# Designing a nanobody against a winged helix-turn-helix regulator

The target is a winged helix-turn-helix transcriptional regulator from Campylobacterales, or possibly one domain of it.

Target sequence: MSEKLIRSCCEKGSVLDEVLASLPSYEQVNELAMILQALSDPTRLKIVLALQRYEMCVGEIANMLKASPSNTSHQLKILRMAKIVTYKKEAQMYFYRLASQKVKTLISDLIRMNNGK

Starting nanobody, numbered sequentially along the chain: QVQLVESGGGSVQAGGSLRLSCAASGSISRFNFMGWYRQAPGKQRELVAAIMSNGFTYYADFVKGRFTISRDNAKNTVYLQMNSLKPEDTAVYYCKAIKFGEDDDEEDYDYWGQGTQVTVSS

In silico complex, binder last:
Amino acid sequence: MSEKLIRSCCEKGSVLDEVLASLPSYEQVNELAMILQALSDPTRLKIVLALQRYEMCVGEIANMLKASPSNTSHQLKILRMAKIVTYKKEAQMYFYRLASQKVKTLISDLIRMNNGK
Amino acid sequence: QVQLVESGGGSVQAGGSLRLSCAASGSISRFNFMGWYRQAPGKQRELVAAIMSNGFTYYADFVKGRFTISRDNAKNTVYLQMNSLKPEDTAVYYCKAIKFGEDDDEEDYDYWGQGTQVTVSS
């Protein structure tokens, strides 16, 4: 009698039905996955963390990474295609920054989650 | 609303020095980019030096070693120390500041000063 509370997690009309109804579309899930894939690389994540506070030129980012300008531009392209970063050209300078306030908020939350120290 | 006011221009003999200042007034407390352009008679306006909000500096190739850009964030002012001046440096020097838009639908704002004359006689 007291064990009537032991139920199969797969009962119909359970939380599973609510979860399935609440999932984002296949396209939305794929978009989220692409963003996470772009951020999963330590080099690209370092770029994004640096841009969290300041815009930076390609040369500055390359120096921080101790990488070639071409390798750095490749990493920035991946982030730009994922809409995580954008840039402004001024004269012969390319200023990279986080693409939106939404991205800045996401990165701030990641920093807080990691900052046990 | 935002005004950029240049000062420190004037006439100097070749080999001399000048210090340009550009003070920003108005509602914007920090610019992402502050810099100096110059335009000599019959030439296109060209970037001389720039400083970003993180302190990174850029210098045009023709200026390397002679000029130093700096900023005072508390005064919202950018400076150009110009040493070893040459007659070729004769131009009107313009201050520029840029404030980046923060959201996808916000535009960047570019601001220009009125210019200050620098004349270097041989």
């Amino acid at each position: 009698m007291s064990e009537k509370l032991i139920r199969s997690c797969c009962e119909k009309g359970s939380v599973l039905d609510e979860v399935l109804a609440s999932l984002p579309s296949y396209e939305q899930v794929n978009e989220l996955a692409m963003i996470l894939q772009a951020l999963s690389d330590p080099t690209r994540l370092k770029i994004v963390l640096a841009l969290q506070r300041y815009e930076m030129c390609v040369g500055e980012i390359a120096n921080m990474l101790k990488a070639s300008p071409s390798n750095t531009s490749h990493q920035l392209k991946i982030l730009r295609m994922a809409k995580i970063v954008t840039y402004k050209k001024e004269a012969q300078m390319y200023f990279y920054r986080l693409a939106s306030q939404k991205v800045k908020t996401l990165i701030s939350d990641l920093i807080r989650m990691n900052n046990g120290k | 609303q935002v005004q950029l006011v240049e000062s420190g221009g004037g006439s100097v003999q070749a080999g001399g020095s000048l210090r340009l200042s550009c003070a920003a007034s108005g509602s914007i407390s920090r610019f992402n980019f502050m810099g100096w352009y110059r335009q000599a008679p019959g030439k296109q306006r060209e970037l001389v030096a720039a400083i970003m909000s993180n302190g990174f500096t850029y210098y045009a190739d023709f200026v390397k070693g002679r000029f130093t850009i700096s900023r005072d964030n508390a005064k919202n002012t950018v400076y150009l120390q110009m040493n070893s001046l040459k007659p070729e440096d004769t131009a009107v020097y313009y201050c520029k500041a840029i404030k980046f838009g923060e959201d996808d639908d916000e535009e960047d704002y570019d601001y220009w000063g009125q210019g200050t004359q620098v004349t270097v006689s041989s």

All structures and binding effects described here are computed, and none has been measured.

## 1. What does p.Asn32Arg + p.Phe56Tyr do to the starting design?

The modelled interaction gets stronger, making this the best design so far. In CDR1, Asn32 hydrogen-bonded to target Glu55, whereas arginine binds that residue's backbone, touches target Tyr54 and forms a salt bridge with target Glu60. In CDR2, Phe56 rested on Glu60, while tyrosine also covers target Cys57 and Gly59. This mutant alone cannot show which replacement helps.

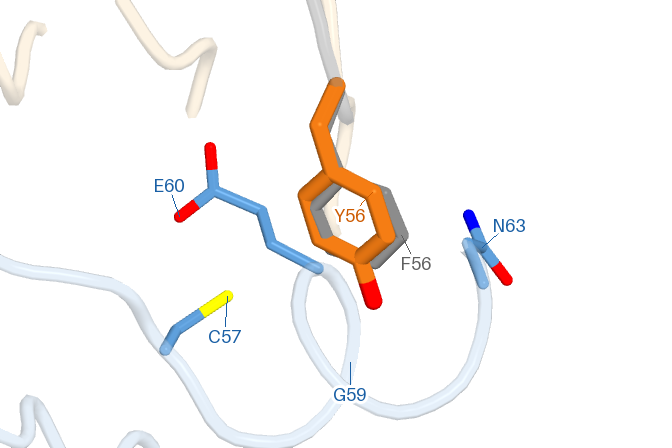
Close-up of p.Phe56Tyr by target Cys57, Gly59, Glu60 and Asn63, with the old side chain gray, the new one orange and target residues blue. Each close-up shows one of several predicted models, with close polar atoms joined by dashes; some don't hold up in repeat predictions, and the text doesn't count them.

## 2. How does p.Gly101Arg fare in CDR3?

The prediction hardly moves, and the glycine stays. Gly101 only grazed target Arg97. Arginine lies against it, but this brings positive charges together, which may cancel the value of the added contact.

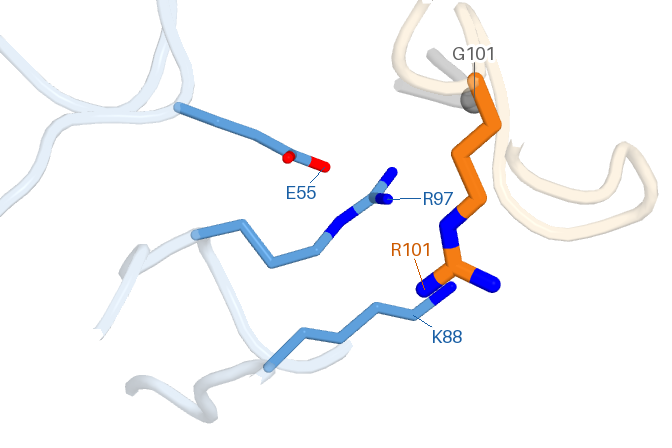
p.Gly101Arg with target Glu55, Lys88 and Arg97.

## 3. What follows from p.Met52Ala + p.Tyr58His?

A large predicted loss follows, and both are dropped. In CDR2, Met52 lay against target Glu60 and Phe95, and Tyr58 against target Met93. Shrinking both may remove too much nonpolar surface, but the mutant cannot be placed reliably on the target, so its contacts are unknown.

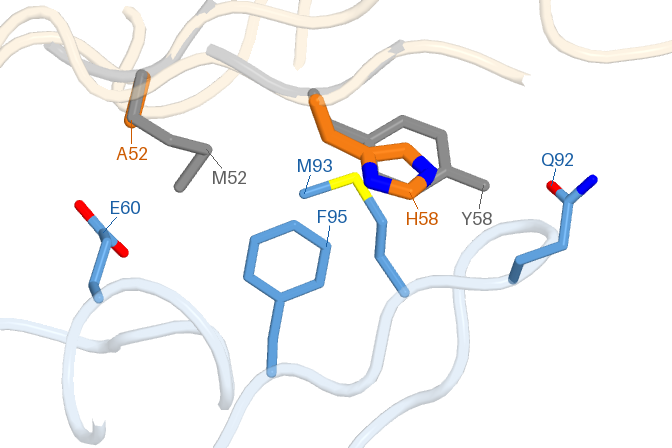
p.Met52Ala + p.Tyr58His, laid onto the earlier pose, with target Glu60, Gln92, Met93 and Phe95.

## 4. What is the effect of p.Asn54Ser?

The mutant comes out ahead in the prediction and becomes the best design so far. Like the asparagine, this CDR2 serine hydrogen-bonds to target Glu60. Elsewhere, binder Phe33 reaches target Met93, and binder Asp108 no longer sits near the similarly charged target Glu55. The smaller side chain may let the nanobody settle more comfortably.

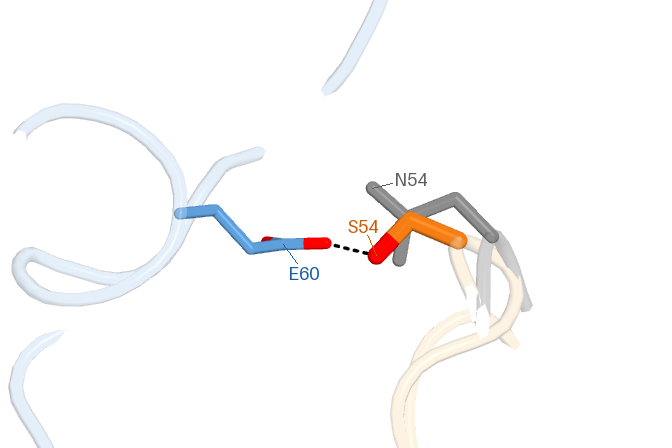
p.Asn54Ser with target Glu60.

## 5. How does p.Tyr58Ile + p.Glu102Asn compare?

The modelled interface deteriorates, so neither is kept. Isoleucine still touches target Met93, although binder Leu47 loses contact with it. In CDR3, position 102 retains its backbone hydrogen bond to target Lys104. Losing either the broad ring or the negative charge could be responsible.

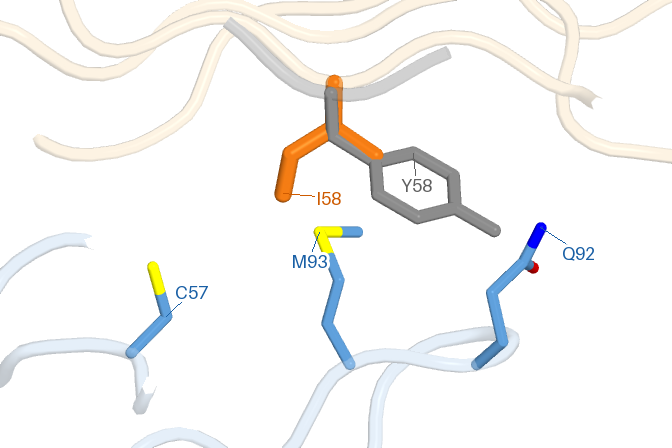
p.Tyr58Ile with target Cys57, Gln92 and Met93.

## 6. What happens with p.Arg32Asn?

This reversion comes out behind in the prediction, and arginine stays. Asparagine hydrogen-bonds to target Glu55, but the salt bridge to target Glu60 disappears, and binder Phe33, Met52 and Tyr56 each lose some contact. A long, positive side chain seems to suit this acidic patch.

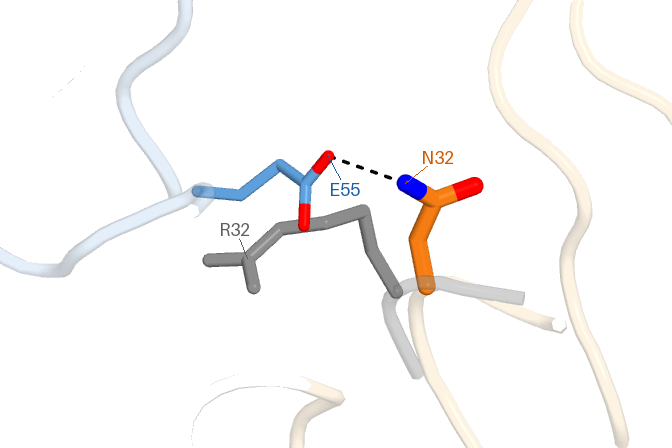
p.Arg32Asn with target Glu55, the old binder laid onto the new pose.

## 7. What does p.Glu102Asp + p.Asp104Glu do?

The modelled interaction is essentially unchanged, and the pair is set aside. Both CDR3 replacements preserve charge and alter only length. Position 102 still binds target Lys104 through its backbone, while position 104 still touches target Ser100 and hydrogen-bonds to the backbone of target Gln101.

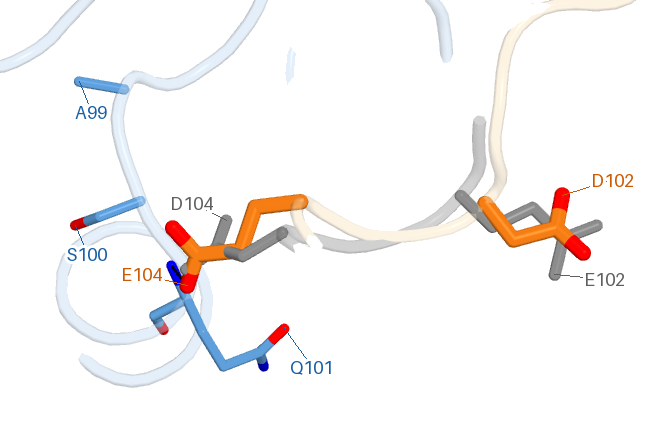
p.Glu102Asp + p.Asp104Glu with target Ala99, Ser100 and Gln101.

## 8. How does p.Arg32Asn + p.Tyr56Phe fare?

It brings a predicted loss and is not kept. Asn32 again lacks the salt bridge to target Glu60. Phe56 stays on target Cys57 and Glu60 but trades Gly59 and Asn63 for Met93. Since p.Arg32Asn falls behind on its own, the missing hydroxyl need not be to blame.

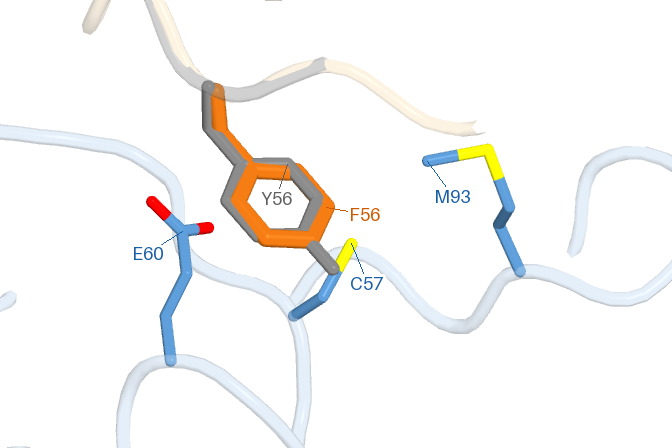
p.Tyr56Phe with target Cys57, Glu60 and Met93, the old binder laid onto the new pose.

## 9. What comes of p.Arg32Ser?

The modelled interaction gets much weaker, so Arg32 remains. Serine hydrogen-bonds to target Glu55 but offers no salt bridge to target Glu60, and binder Phe33 and Leu47 both leave target Met93. Asparagine also lacks the charge yet costs less, which suggests that reach matters too.

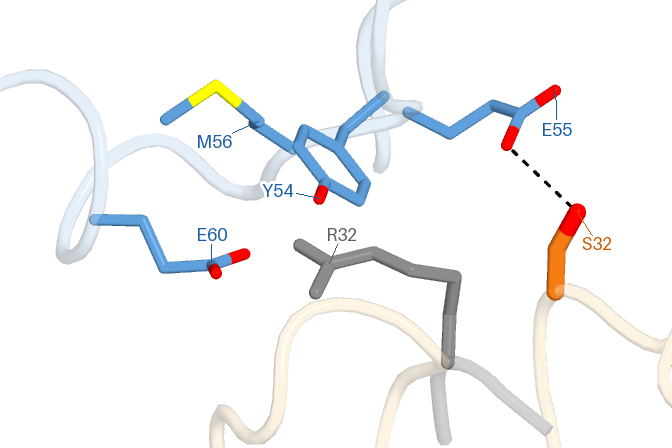
p.Arg32Ser with target Tyr54, Glu55, Met56 and Glu60.

## 10. What does p.Tyr56Val change?

The mutant falls behind in the prediction and is dropped. Tyrosine spreads over target Cys57 and the helix residues Gly59, Glu60 and Asn63, whereas valine touches only Glu60. Glycine has no side chain, so it probably leaves a surface that a flat ring covers better than a short branch.

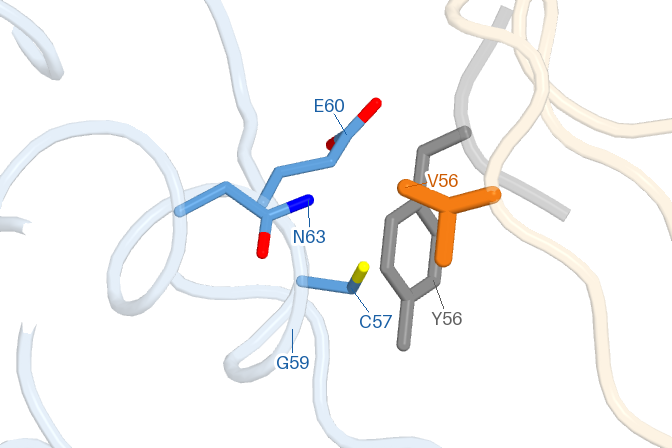
p.Tyr56Val with target Cys57, Gly59, Glu60 and Asn63.

## 11. How does p.Tyr56Phe + p.Asp104Glu compare?

It comes out level in the prediction, leaving the best design so far in place. Phenylalanine loses target Asn63 but still covers Cys57, Gly59 and Glu60. Binder Glu104 keeps target Ser100 while letting go of Gln101. Unless the replacements offset each other, the ring at 56 matters more than its hydroxyl.

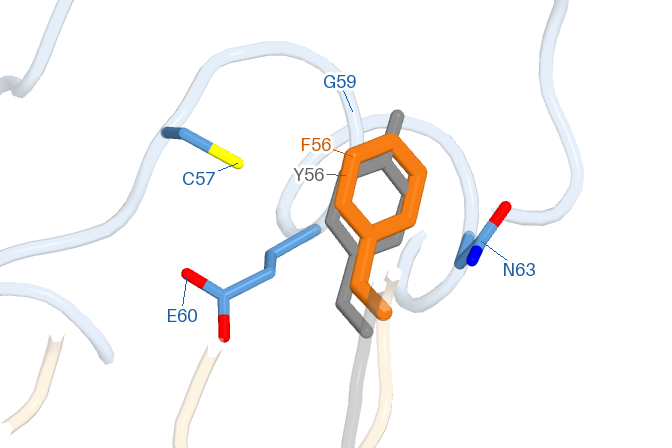
p.Tyr56Phe with target Cys57, Gly59, Glu60 and Asn63.

## 12. What is the effect of p.Asp103Tyr?

There is no clear predicted gain or loss, and aspartate stays. Asp103 in CDR3 only brushed target Gln101 and Lys104, while tyrosine hydrogen-bonds to both and touches target Ser100. Binder Asp104 loses its bond to Gln101, which may offset this, but the contacts do not fully explain the tie.

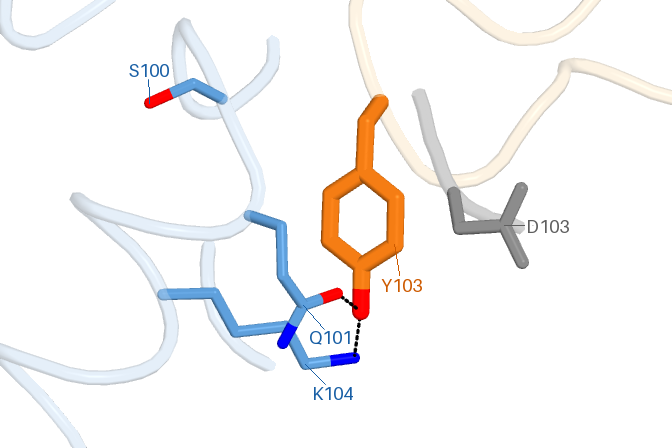
p.Asp103Tyr with target Ser100, Gln101 and Lys104.

## 13. What happens with p.Asp110Asn?

The modelled interface holds steady, and the replacement is not adopted. Asp110 in CDR3 forms a salt bridge with target Lys88 but also lies near the negative target Glu90. Neutral asparagine removes both attraction and repulsion, plausibly an even trade. Binder Asp108 also loses its salt bridge to target Arg97.

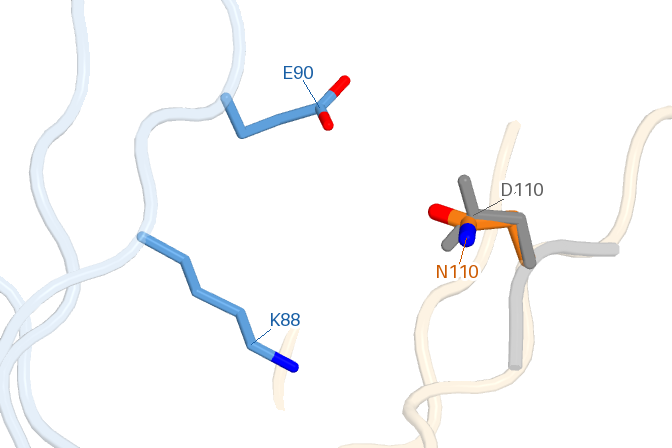
p.Asp110Asn with target Lys88 and Glu90.

## 14. How does p.Tyr56Asp fare?

The modelled interface deteriorates sharply, and tyrosine is retained. Aspartate gives up the ring's contacts with target Cys57, Gly59, Glu60 and Asn63, and puts a negative charge beside Glu60. That repulsion may be why it costs more than valine.

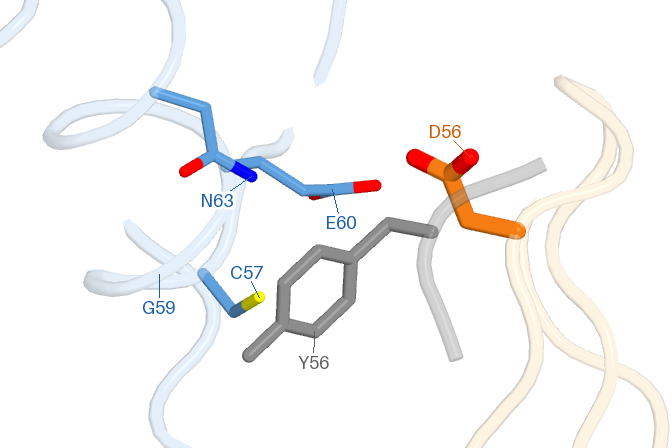
p.Tyr56Asp with target Cys57, Gly59, Glu60 and Asn63.

## 15. What does p.Tyr56Arg do?

This mutant comes out far behind in the prediction and is discarded. Arginine touches target Glu60 without forming a salt bridge, and it leaves the rest of the tyrosine's patch uncovered. With both charges faring badly, the site appears to prefer a neutral aromatic ring.

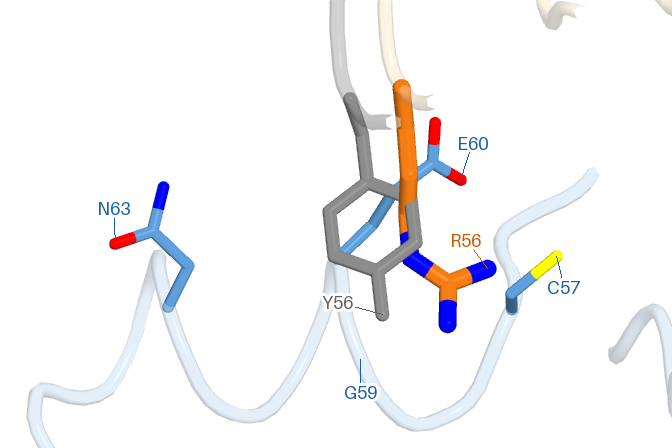
p.Tyr56Arg with target Cys57, Gly59, Glu60 and Asn63.

## 16. What follows from p.Met52Val?

The modelled interface improves, giving a new best design so far. Valine keeps methionine's contacts with target Glu60 and Phe95. Binder Arg32 leaves target Tyr54, reaches Phe95 and adds a salt bridge to target Glu55. The compact side chain may make room for the arginine to engage both glutamates.

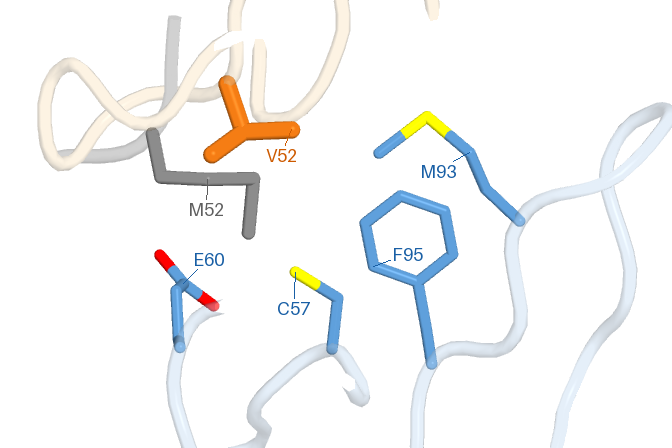
p.Met52Val with target Cys57, Glu60, Met93 and Phe95.

## 17. How does p.Phe33Tyr + p.Tyr58Lys compare?

The predicted loss is large, and neither is kept. Tyr33 in CDR1 stays against target Glu90 and Phe95 but loses Met93, while Lys58 keeps Met93 but loses target Gln92. Binder Arg32 also gives up its salt bridge to target Glu55. Added polarity near Met93 may be unfavorable, though the two effects cannot be separated.

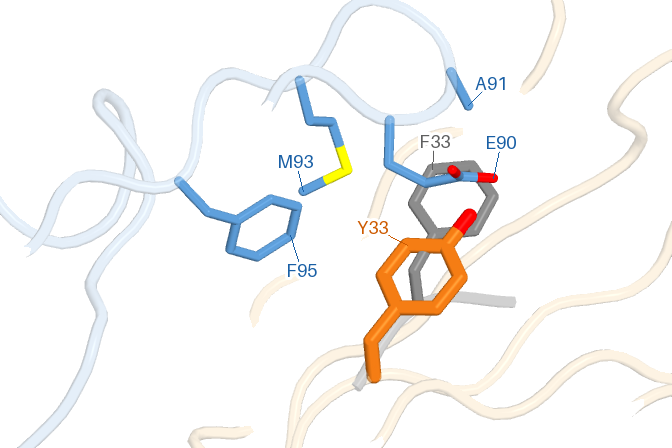
p.Phe33Tyr with target Glu90, Ala91, Met93 and Phe95.

## Which design is best overall?

Mutant 16, carrying p.Asn32Arg + p.Met52Val + p.Asn54Ser + p.Phe56Tyr, comes out far ahead of the start in the prediction. Its interface is modelled with moderate confidence.

Final sequence: QVQLVESGGGSVQAGGSLRLSCAASGSISRFRFMGWYRQAPGKQRELVAAIVSSGYTYYADFVKGRFTISRDNAKNTVYLQMNSLKPEDTAVYYCKAIKFGEDDDEEDYDYWGQGTQVTVSS

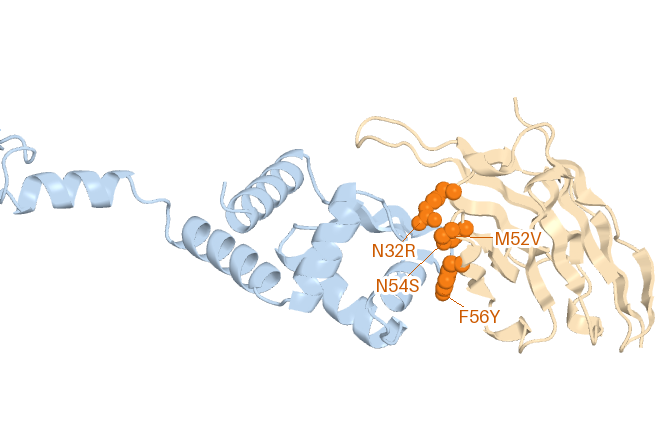
The final complex, with the target pale blue, the binder pale orange and side chains that differ from the start as orange spheres.

## What does this target want from a binder?

Around target Glu55 and Glu60, the predictions favor a long, positive side chain at binder position 32, a compact hydrophobic one at 52 and a small hydrogen-bond donor at 54. At 56 they favor an aromatic ring over target Cys57, Gly59 and Glu60.

Binder Phe33 and Tyr58 lie against target Met93 and are worth keeping, although neither is replaced alone. Binder Tyr37, Lys96 and Ile98 meet target Glu90, while binder Phe100 and Asp108 meet target Lys88. These positions are never varied, so their preferences remain open.

The predictions argue against short neutral residues at binder position 32, small or charged ones at 56, and shrinking 52 and 58 together. The replacements tried at 101 to 104 and at 110 bring no predicted gain, even when they add contacts.